A phenylalanine near the end of the target's chain sits on a loop, beside helices that present both oily side chains and arginines. This site belongs to a helix-turn-helix domain protein from Bacillota, and facing it is a 92-residue minibinder.

Target sequence: MTKNSNSDHDERGLLPFPVIIAATKGDPDAMKIVLSHYEGDMLTLSVRKMRDERGNTYYGTDQDIYDRLRSRLIRAVLDFKV

Starting binder: QKKNSTPLVLTFYNKKEKILYIIFIYPDPPYQPYVVKVSLKNAKKNFEKAKKEVKEFVEKNYPDDKELEKLVDKKLKEVEKQLDELIKELKQ

The two are predicted to dock like this:
């Protein structure tokens, strides 16, 4: 059994569609794969300009925004209809 | 001062249907995901139509956010490159 006989053509940086389908049905292992795939994007999108106690600006990850993105990703996958 | 975050953009390709699915997910209210389907049967025309629909959705729901418009345009250009690669692979 092979997963993809022509794997170089259809799997360029995209999640396999069977994984997406399983995640939409609530498969926890499939959902973990989806979350891991988008982890970098969620972290990047959660970066915000912050200030320290001295007033210096720096960039850091806003955990509240990250948590909201992660929750929204999970809900969007569970609500996705093919 | 910008309150809107760049949406998380999910792309999925269904090889049997030959449809590229694009989902825009926002962390801030109103929390409306937007789902777009692009059939590769006439991919260039279908993608141009999809871009127009996405831009109209953004203009209607986030009318004062020019930075969001720019970010959405940038993401759509990235998806277009993925679409072009899929089209080339299908012709092989």
């Amino acid at each position: 059994m092979t997963k993809n006989s022509n794997s170089d053509h259809d799997e360029r940086g995209l999640l396999p569609f069977p994984v997406i389908i399983a995640a939409t049905k609530g498969d926890p292992d499939a959902m973990k794969i989806v979350l891991s795939h988008y982890e970098g994007d969620m972290l990047t999108l959660s970066v915000r300009k912050m200030r320290d106690e001295r007033g210096n600006t720096y960039y850091g990850t806003d955990q509240d925004i990250y948590d909201r993105l992660r929750s929204r990703l999970i809900r969007a996958v569970l609500d996705f209809k093919v | 001062q910008k309150k809107n975050s760049t949406p998380l953009v999910l792309t999925f390709y269904n090889k049997k249907e030959k449809i590229l699915y694009i989902i825009f997910i926002y962390p801030d209210p109103p929390y409306q995901p937007y789902v777009v389907k692009v059939s590769l049967k006439n991919a260039k025309k279908n993608f141009e139509k999809a871009k127009k629909e996405v831009k109209e959705f953004v203009e209607k729901n986030y009318p004062d956010d020019k930075e969001l418009e720019k970010l959405v345009d940038k993401k759509l250009k990235e998806v277009e490159k993925q679409l072009d690669e899929l089209i080339k692979e299908l012709k092989q």

Nothing here is measured: every structure and every effect on binding is computed.

At the start, the binder's first strand lays Leu8 and Leu10 against the target's Tyr38 and Leu73. Binder residues Phe12, Tyr21 and Ile23 gather around that target phenylalanine, Phe80, while a binder loop reaches the target's Arg68 and Arg72. Each candidate makes its swaps in the working design, the best binder so far.

## Candidate 1

How does binding shift, if at all, with N14Y and Y21R? It is predicted to shift far downward. The binder's Asn14 and Tyr21, on neighbouring strands, both start against the target's Phe17, with Tyr21 also on its Phe80. A charge may suit those rings poorly, but the candidate has no reliable pose to check.

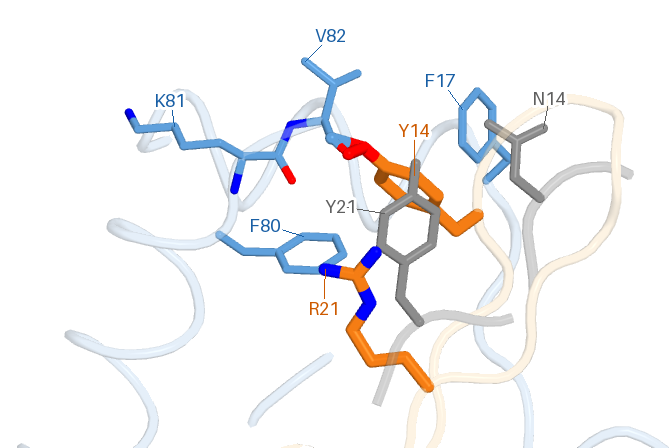
Y21R and N14Y near the target's Phe17 and Phe80, with old side chains gray, new ones orange and target residues blue. Only one of the repeated predictions is pictured each time, with dashes for its possible hydrogen bonds; the text goes by what most predictions agree on, which may be fewer bonds.

## Candidate 2

How does a binder with L8V and Y21R compare with the working design? It is expected to bind far more weakly, and cannot be placed confidently. Valine shortens a side chain that spans the target's Tyr38, Met42, Leu45 and Leu73. Y21R now appears in two large losses, which makes it a suspect without isolating it.

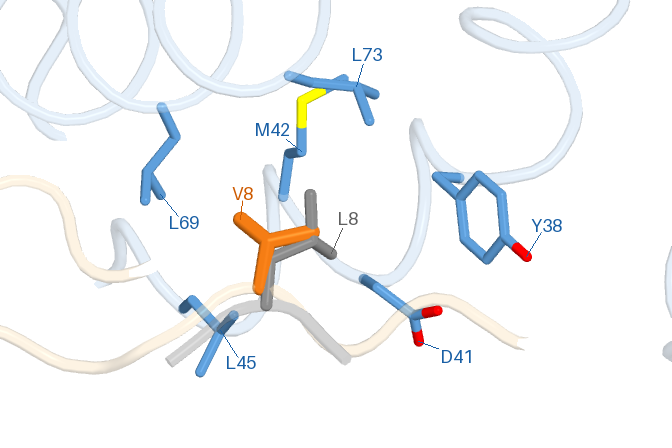
L8V among the target's Tyr38, Met42, Leu45 and Leu73.

## Candidate 3

What comes of N4Y and P27A? Essentially unchanged predicted binding. Both swaps lie in loops: Tyr4 finds the target's Arg48, and Ala27 keeps proline's backbone hydrogen bond to the target's Arg68 and contact with its Leu69. The added contact brings no evident benefit.

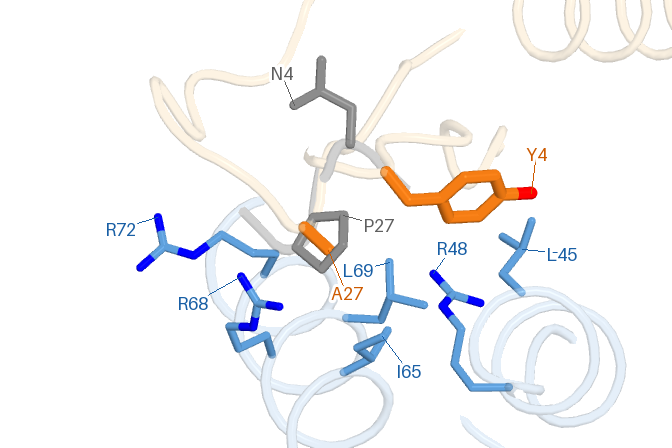
P27A and N4Y with the target's Arg48, Arg68 and Leu69.

## Candidate 4

Do L10F, F12L and Y21M move binding either way? The prediction moves downward. Together they reshape the strand surface covering the target's Phe17, Ile20, Tyr38, Leu73 and Phe80. All the replacements are hydrophobic, so shape may matter as well as oiliness, though the new pose is too uncertain to say.

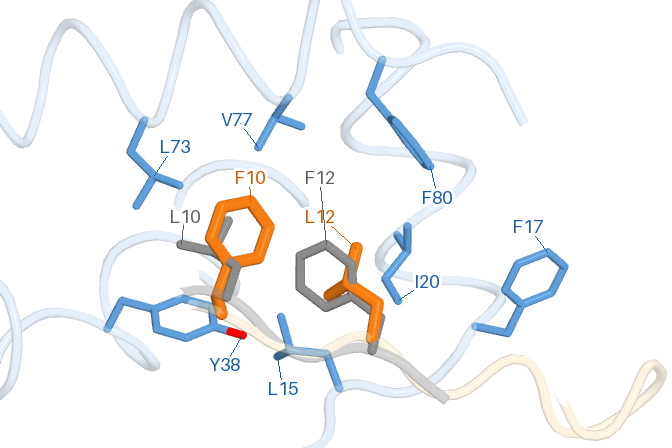
F12L and L10F beside the target's Ile20, Tyr38, Leu73 and Phe80.

## Candidate 5

With L8V and E89T, is the hold tighter, looser or the same? Looser, as modelled, with no dependable pose. Leu8 is trimmed again, and the binder's second helix loses the charge that pairs with the target's Arg12. Either could contribute.

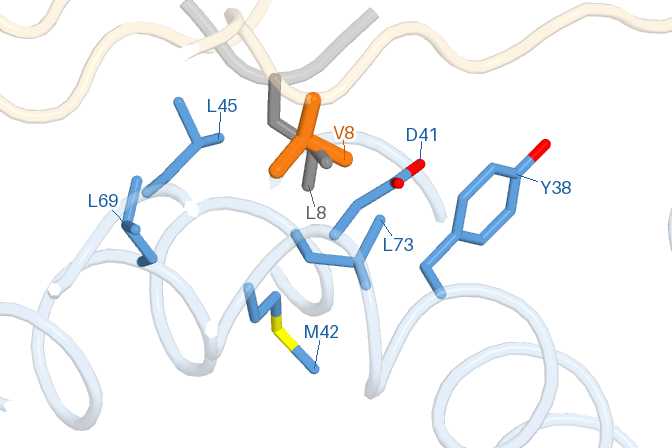
L8V facing the target's Tyr38, Met42, Leu45 and Leu73.

## Candidate 6

What follows from L10H and K15I? Greatly impaired predicted binding. The binder's Lys15 has no lasting partner, whereas Leu10 rests on the target's Tyr38 and Leu73. Polar histidine plausibly fits that oily spot badly, but no trustworthy structure confirms it.

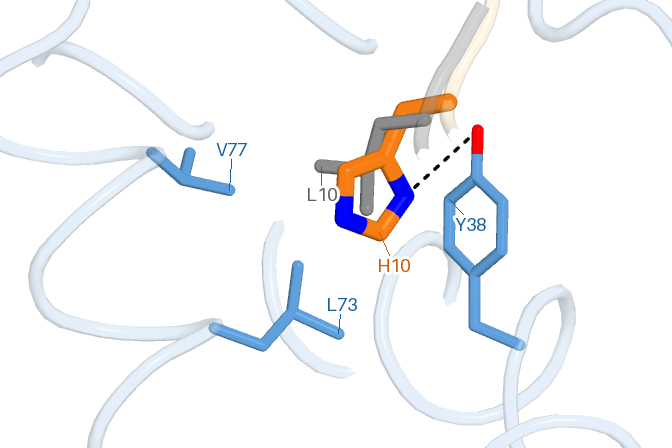
L10H near the target's Tyr38, Leu73 and Val77.

## Candidate 7

Is there any shift with Y13V and Y31W? Hardly any is predicted. The binder's strand position 13 only grazes the target either way, and in the loop Trp31 leans on the target's Arg72 as tyrosine does. Either flat ring can lie against an arginine. The starting binder remains the working design.

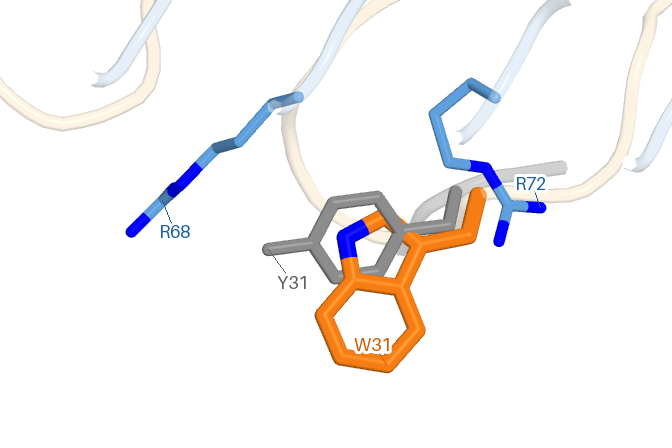
Y31W beside the target's Arg68 and Arg72.

## Candidate 8

How do E17K and P27A measure up against the working design? The candidate is predicted to bind far more tightly, and both swaps carry forward. Ala27 preserves the loop's contacts, while Lys17 gives up a faint touch on the target's Val82. The binder's Tyr13 settles on the target's Leu14, and binder Phe12 leaves target Phe17.

These contacts scarcely explain the gain. Removing a negative charge near the target's carboxyl terminus might help, but E17K is never tested alone.

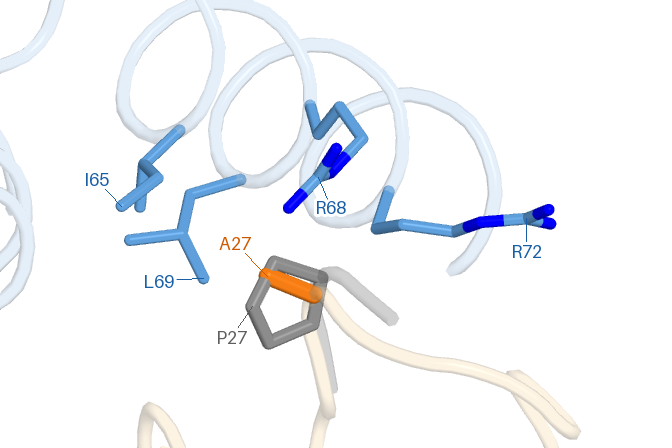
P27A with the target's Ile65, Arg68, Leu69 and Arg72.

## Candidate 9

What is the outcome of L10F and E85K? Impaired binding, by the computation. Phe10 extends to the target's Ile20 and Val77, and Lys85, on the second helix, meets its Arg12. Yet the binder's Tyr13 and Leu86 both leave the target's Leu14. Crowding by the ring or repulsion between positive charges could outweigh the new contacts.

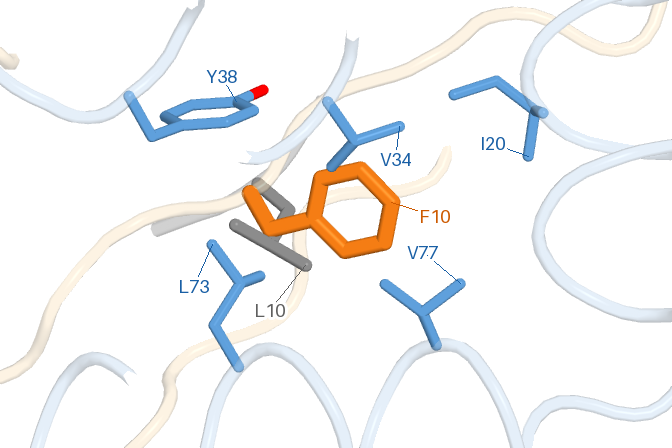
L10F among the target's Ile20, Tyr38, Leu73 and Val77.

## Candidate 10

Which way, if any, do Y21N and E78K push binding? It is expected to stay about level. Asn21 keeps the target's Phe80 but loses its Phe17, and helix position 78 has no steady partner. The binder's Phe12 regains that Phe17, and its Lys37 reaches the target's Phe80 and Lys81, perhaps compensating. A ring at position 21 seems dispensable here.

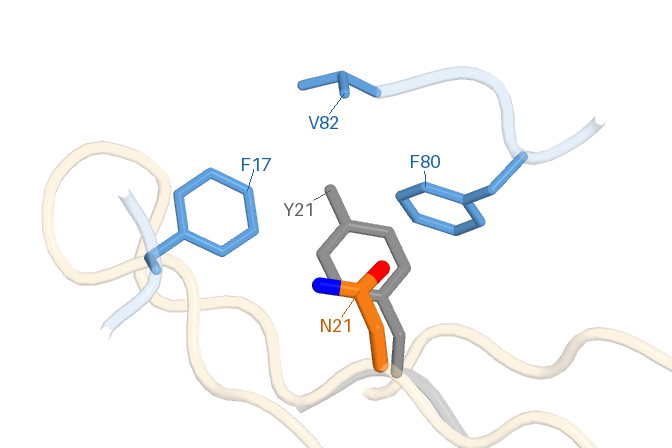
Y21N near the target's Phe17, Phe80 and Val82.

## Candidate 11

How does the binder fare with K15P, V35T and D64G? It binds more tightly in the prediction, and becomes the working design. Pro15 rests on the target's Phe17, where lysine has no steady contact; Thr35 and Gly64 have no target partner. The binder also gains hydrogen bonds from Asn14 to the target's Val82 backbone and from the Tyr26 backbone to the target's Arg72.

Proline stiffens loops and sits well on aromatic rings, a plausible reason, although the three swaps share the credit.

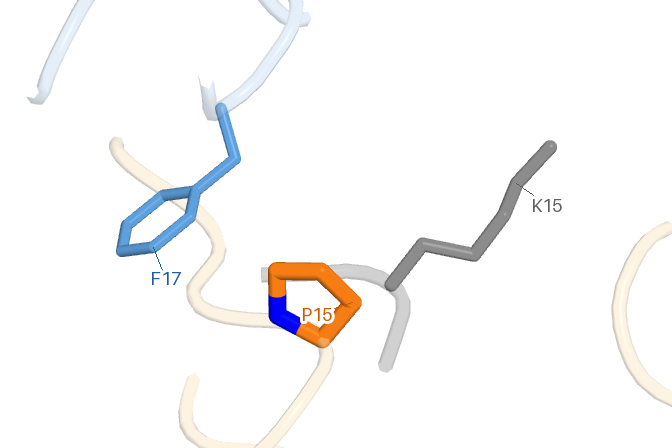
K15P beside the target's Phe17.

## Candidate 12

What do N14D and D28G deliver? Poorer predicted binding. Asp14 stays on the target's Phe17 but loses the bond to its Val82 backbone, as charged aspartate cannot donate a hydrogen bond. Gly28 trades a salt bridge with the target's Arg68 for a backbone bond to its Arg72. A negative charge beside an aromatic patch may be the cost.

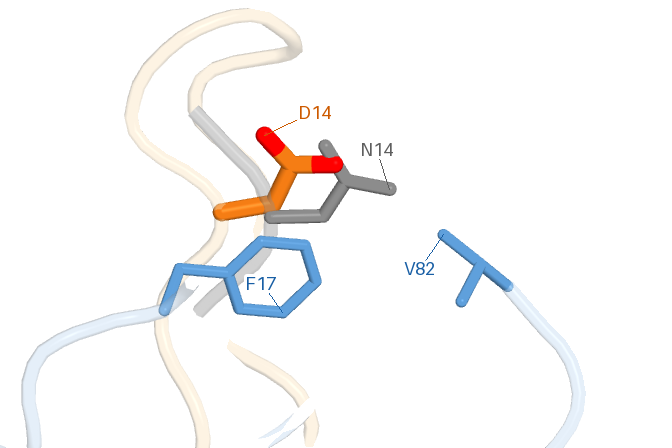
N14D with the target's Phe17 and Val82.

## Candidate 13

Where does binding go with Y26A and L86Q? Sharply downward, as computed. Ala26 loses the backbone bond to the target's Arg72, and neighbouring Ala27 leaves the target's Leu69, suggesting that tyrosine helps shape this loop. Polar Gln86 also abandons the hydrophobic contact with the target's Leu14, so two regions suffer together.

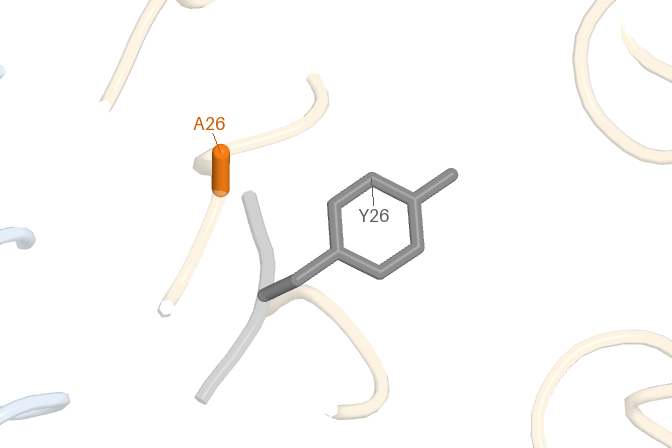
Y26A, with no target residue near enough to draw.

## Candidate 14

How does the grip compare after F12Y, Y13M and E89Y? It is modelled as weaker than the working design's. Tyr12 bonds to the target's Lys81 backbone but leaves its Val77, while Met13 and Tyr89 contribute little contact. The binder's Tyr21 and Tyr26 lose their respective target partners, Phe80 and Arg72. Accommodating a hydroxyl may disturb the wider fit.

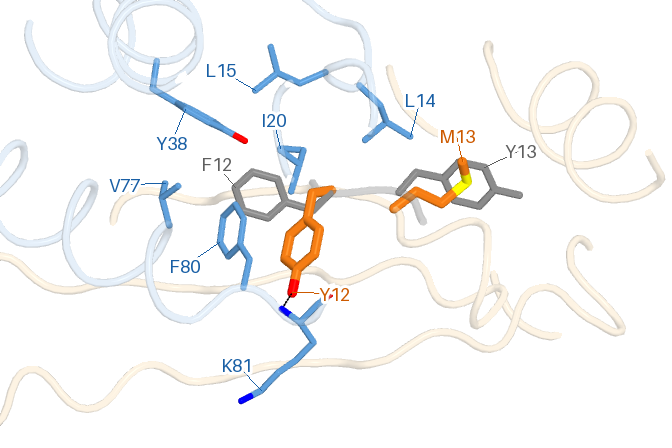
F12Y and Y13M near the target's Ile20, Val77, Phe80 and Lys81.

## Candidate 15

What results from A27S and D28G? Improved predicted binding, so both are kept. Ser27 stays on the target's Leu69, but that position's backbone bonds to the target's Arg68 and Arg72 go, as does the binder's Asp28 salt bridge. The contacts do not explain the gain. They do suggest that the bridge is expendable, casting more suspicion on N14D earlier.

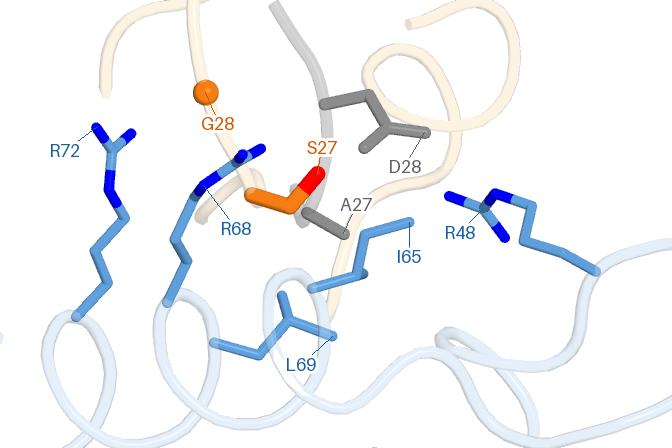
A27S and D28G by the target's Arg68, Leu69 and Arg72.

## Candidate 16

Does binding shift with L10M and N14F? It shifts downward in the prediction. Met10 adds the target's Val77, and Phe14 spreads beyond the target's Phe17 to its Ile20, Ile21, Phe80 and Val82. Extra contact cannot itself explain a loss; perhaps the larger reach of these side chains strains the first strand's fit.

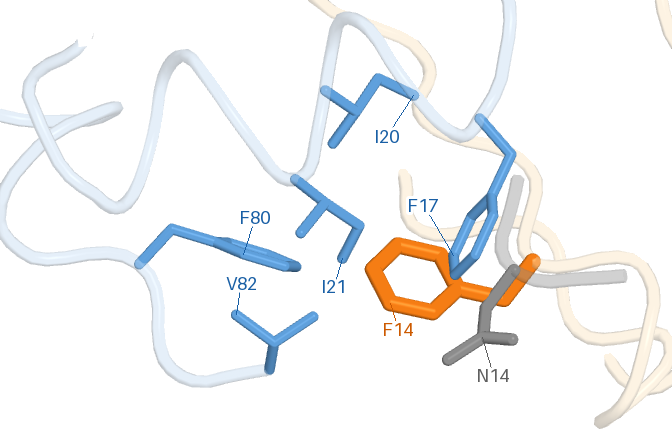
N14F among the target's Phe17, Ile20, Ile21, Phe80 and Val82.

## Candidate 17

How do N14V, S27R and E89R compare with the working design? The candidate is expected to bind about equally well. Val14 adds the target's Phe80 and Arg27 adds its Ile65, while Arg89 finds no steady partner. The binder's Ile25 exchanges the target's Leu73 for Ala76. These small rearrangements apparently balance out.

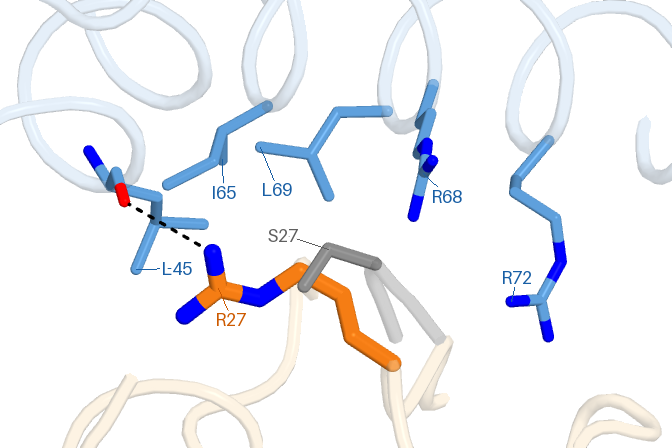
S27R near the target's Ile65, Arg68 and Leu69.

## Candidate 18

What is the effect of N4H, L10F and E89Y? Severely impaired predicted binding. His4 has no lasting contact, Tyr89 lies on the target's Arg12, and Phe10 again reaches the target's Ile20 and Val77. The contacts leave the drop unexplained, but every candidate containing L10F loses ground, hinting that the ring is a poor fit.

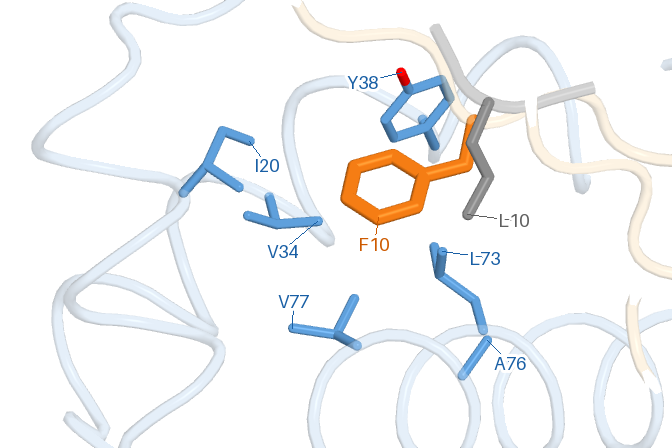
L10F with the target's Ile20, Tyr38, Leu73 and Val77.

## What the target asks for

The best design overall is candidate 15, predicted to bind far better than the start. Its net swaps are K15P, E17K, P27S, D28G, V35T and D64G.

Final binder: QKKNSTPLVLTFYNPKKKILYIIFIYSGPPYQPYTVKVSLKNAKKNFEKAKKEVKEFVEKNYPGDKELEKLVDKKLKEVEKQLDELIKELKQ

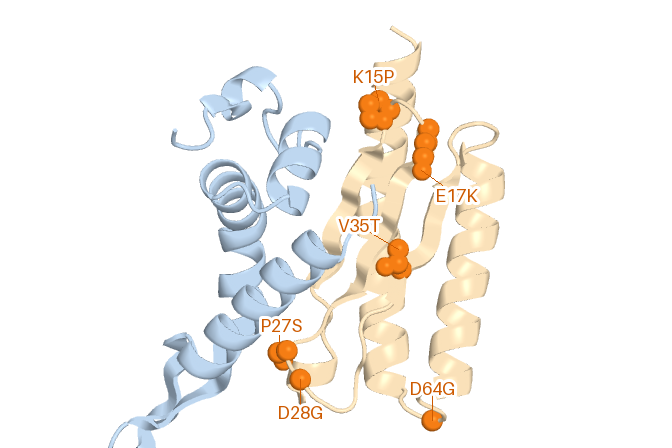
The whole final complex, with the target pale blue, the binder pale orange and side chains that differ from the start as orange spheres.

The predictions favor a hydrophobic strand face of the original shape. The binder's Leu8 and Leu10 cover the target's Leu45, Tyr38 and Leu73, and its Phe12, Tyr21 and Ile23 surround the target's Phe80. Binder Ile25 lies on the target's Arg72 and Leu73, and binder Leu86 on the target's Leu14. Backbone hydrogen bonds tie the binder's Thr11 and Tyr26 to the target's Tyr38 and Arg72.

At the binder's edges, they favor a small neutral residue at 14, proline at 15, lysine over glutamate at 17, tyrosine at 26, and serine with glycine at 27 and 28. Because the swaps come in groups, each preference is an inference. With that caution, the predictions argue against shortening Leu8, replacing Leu10 or Phe12, making Leu86 polar, or putting aspartate at 14 or arginine at 21, and against adding bulk merely to touch more of the target.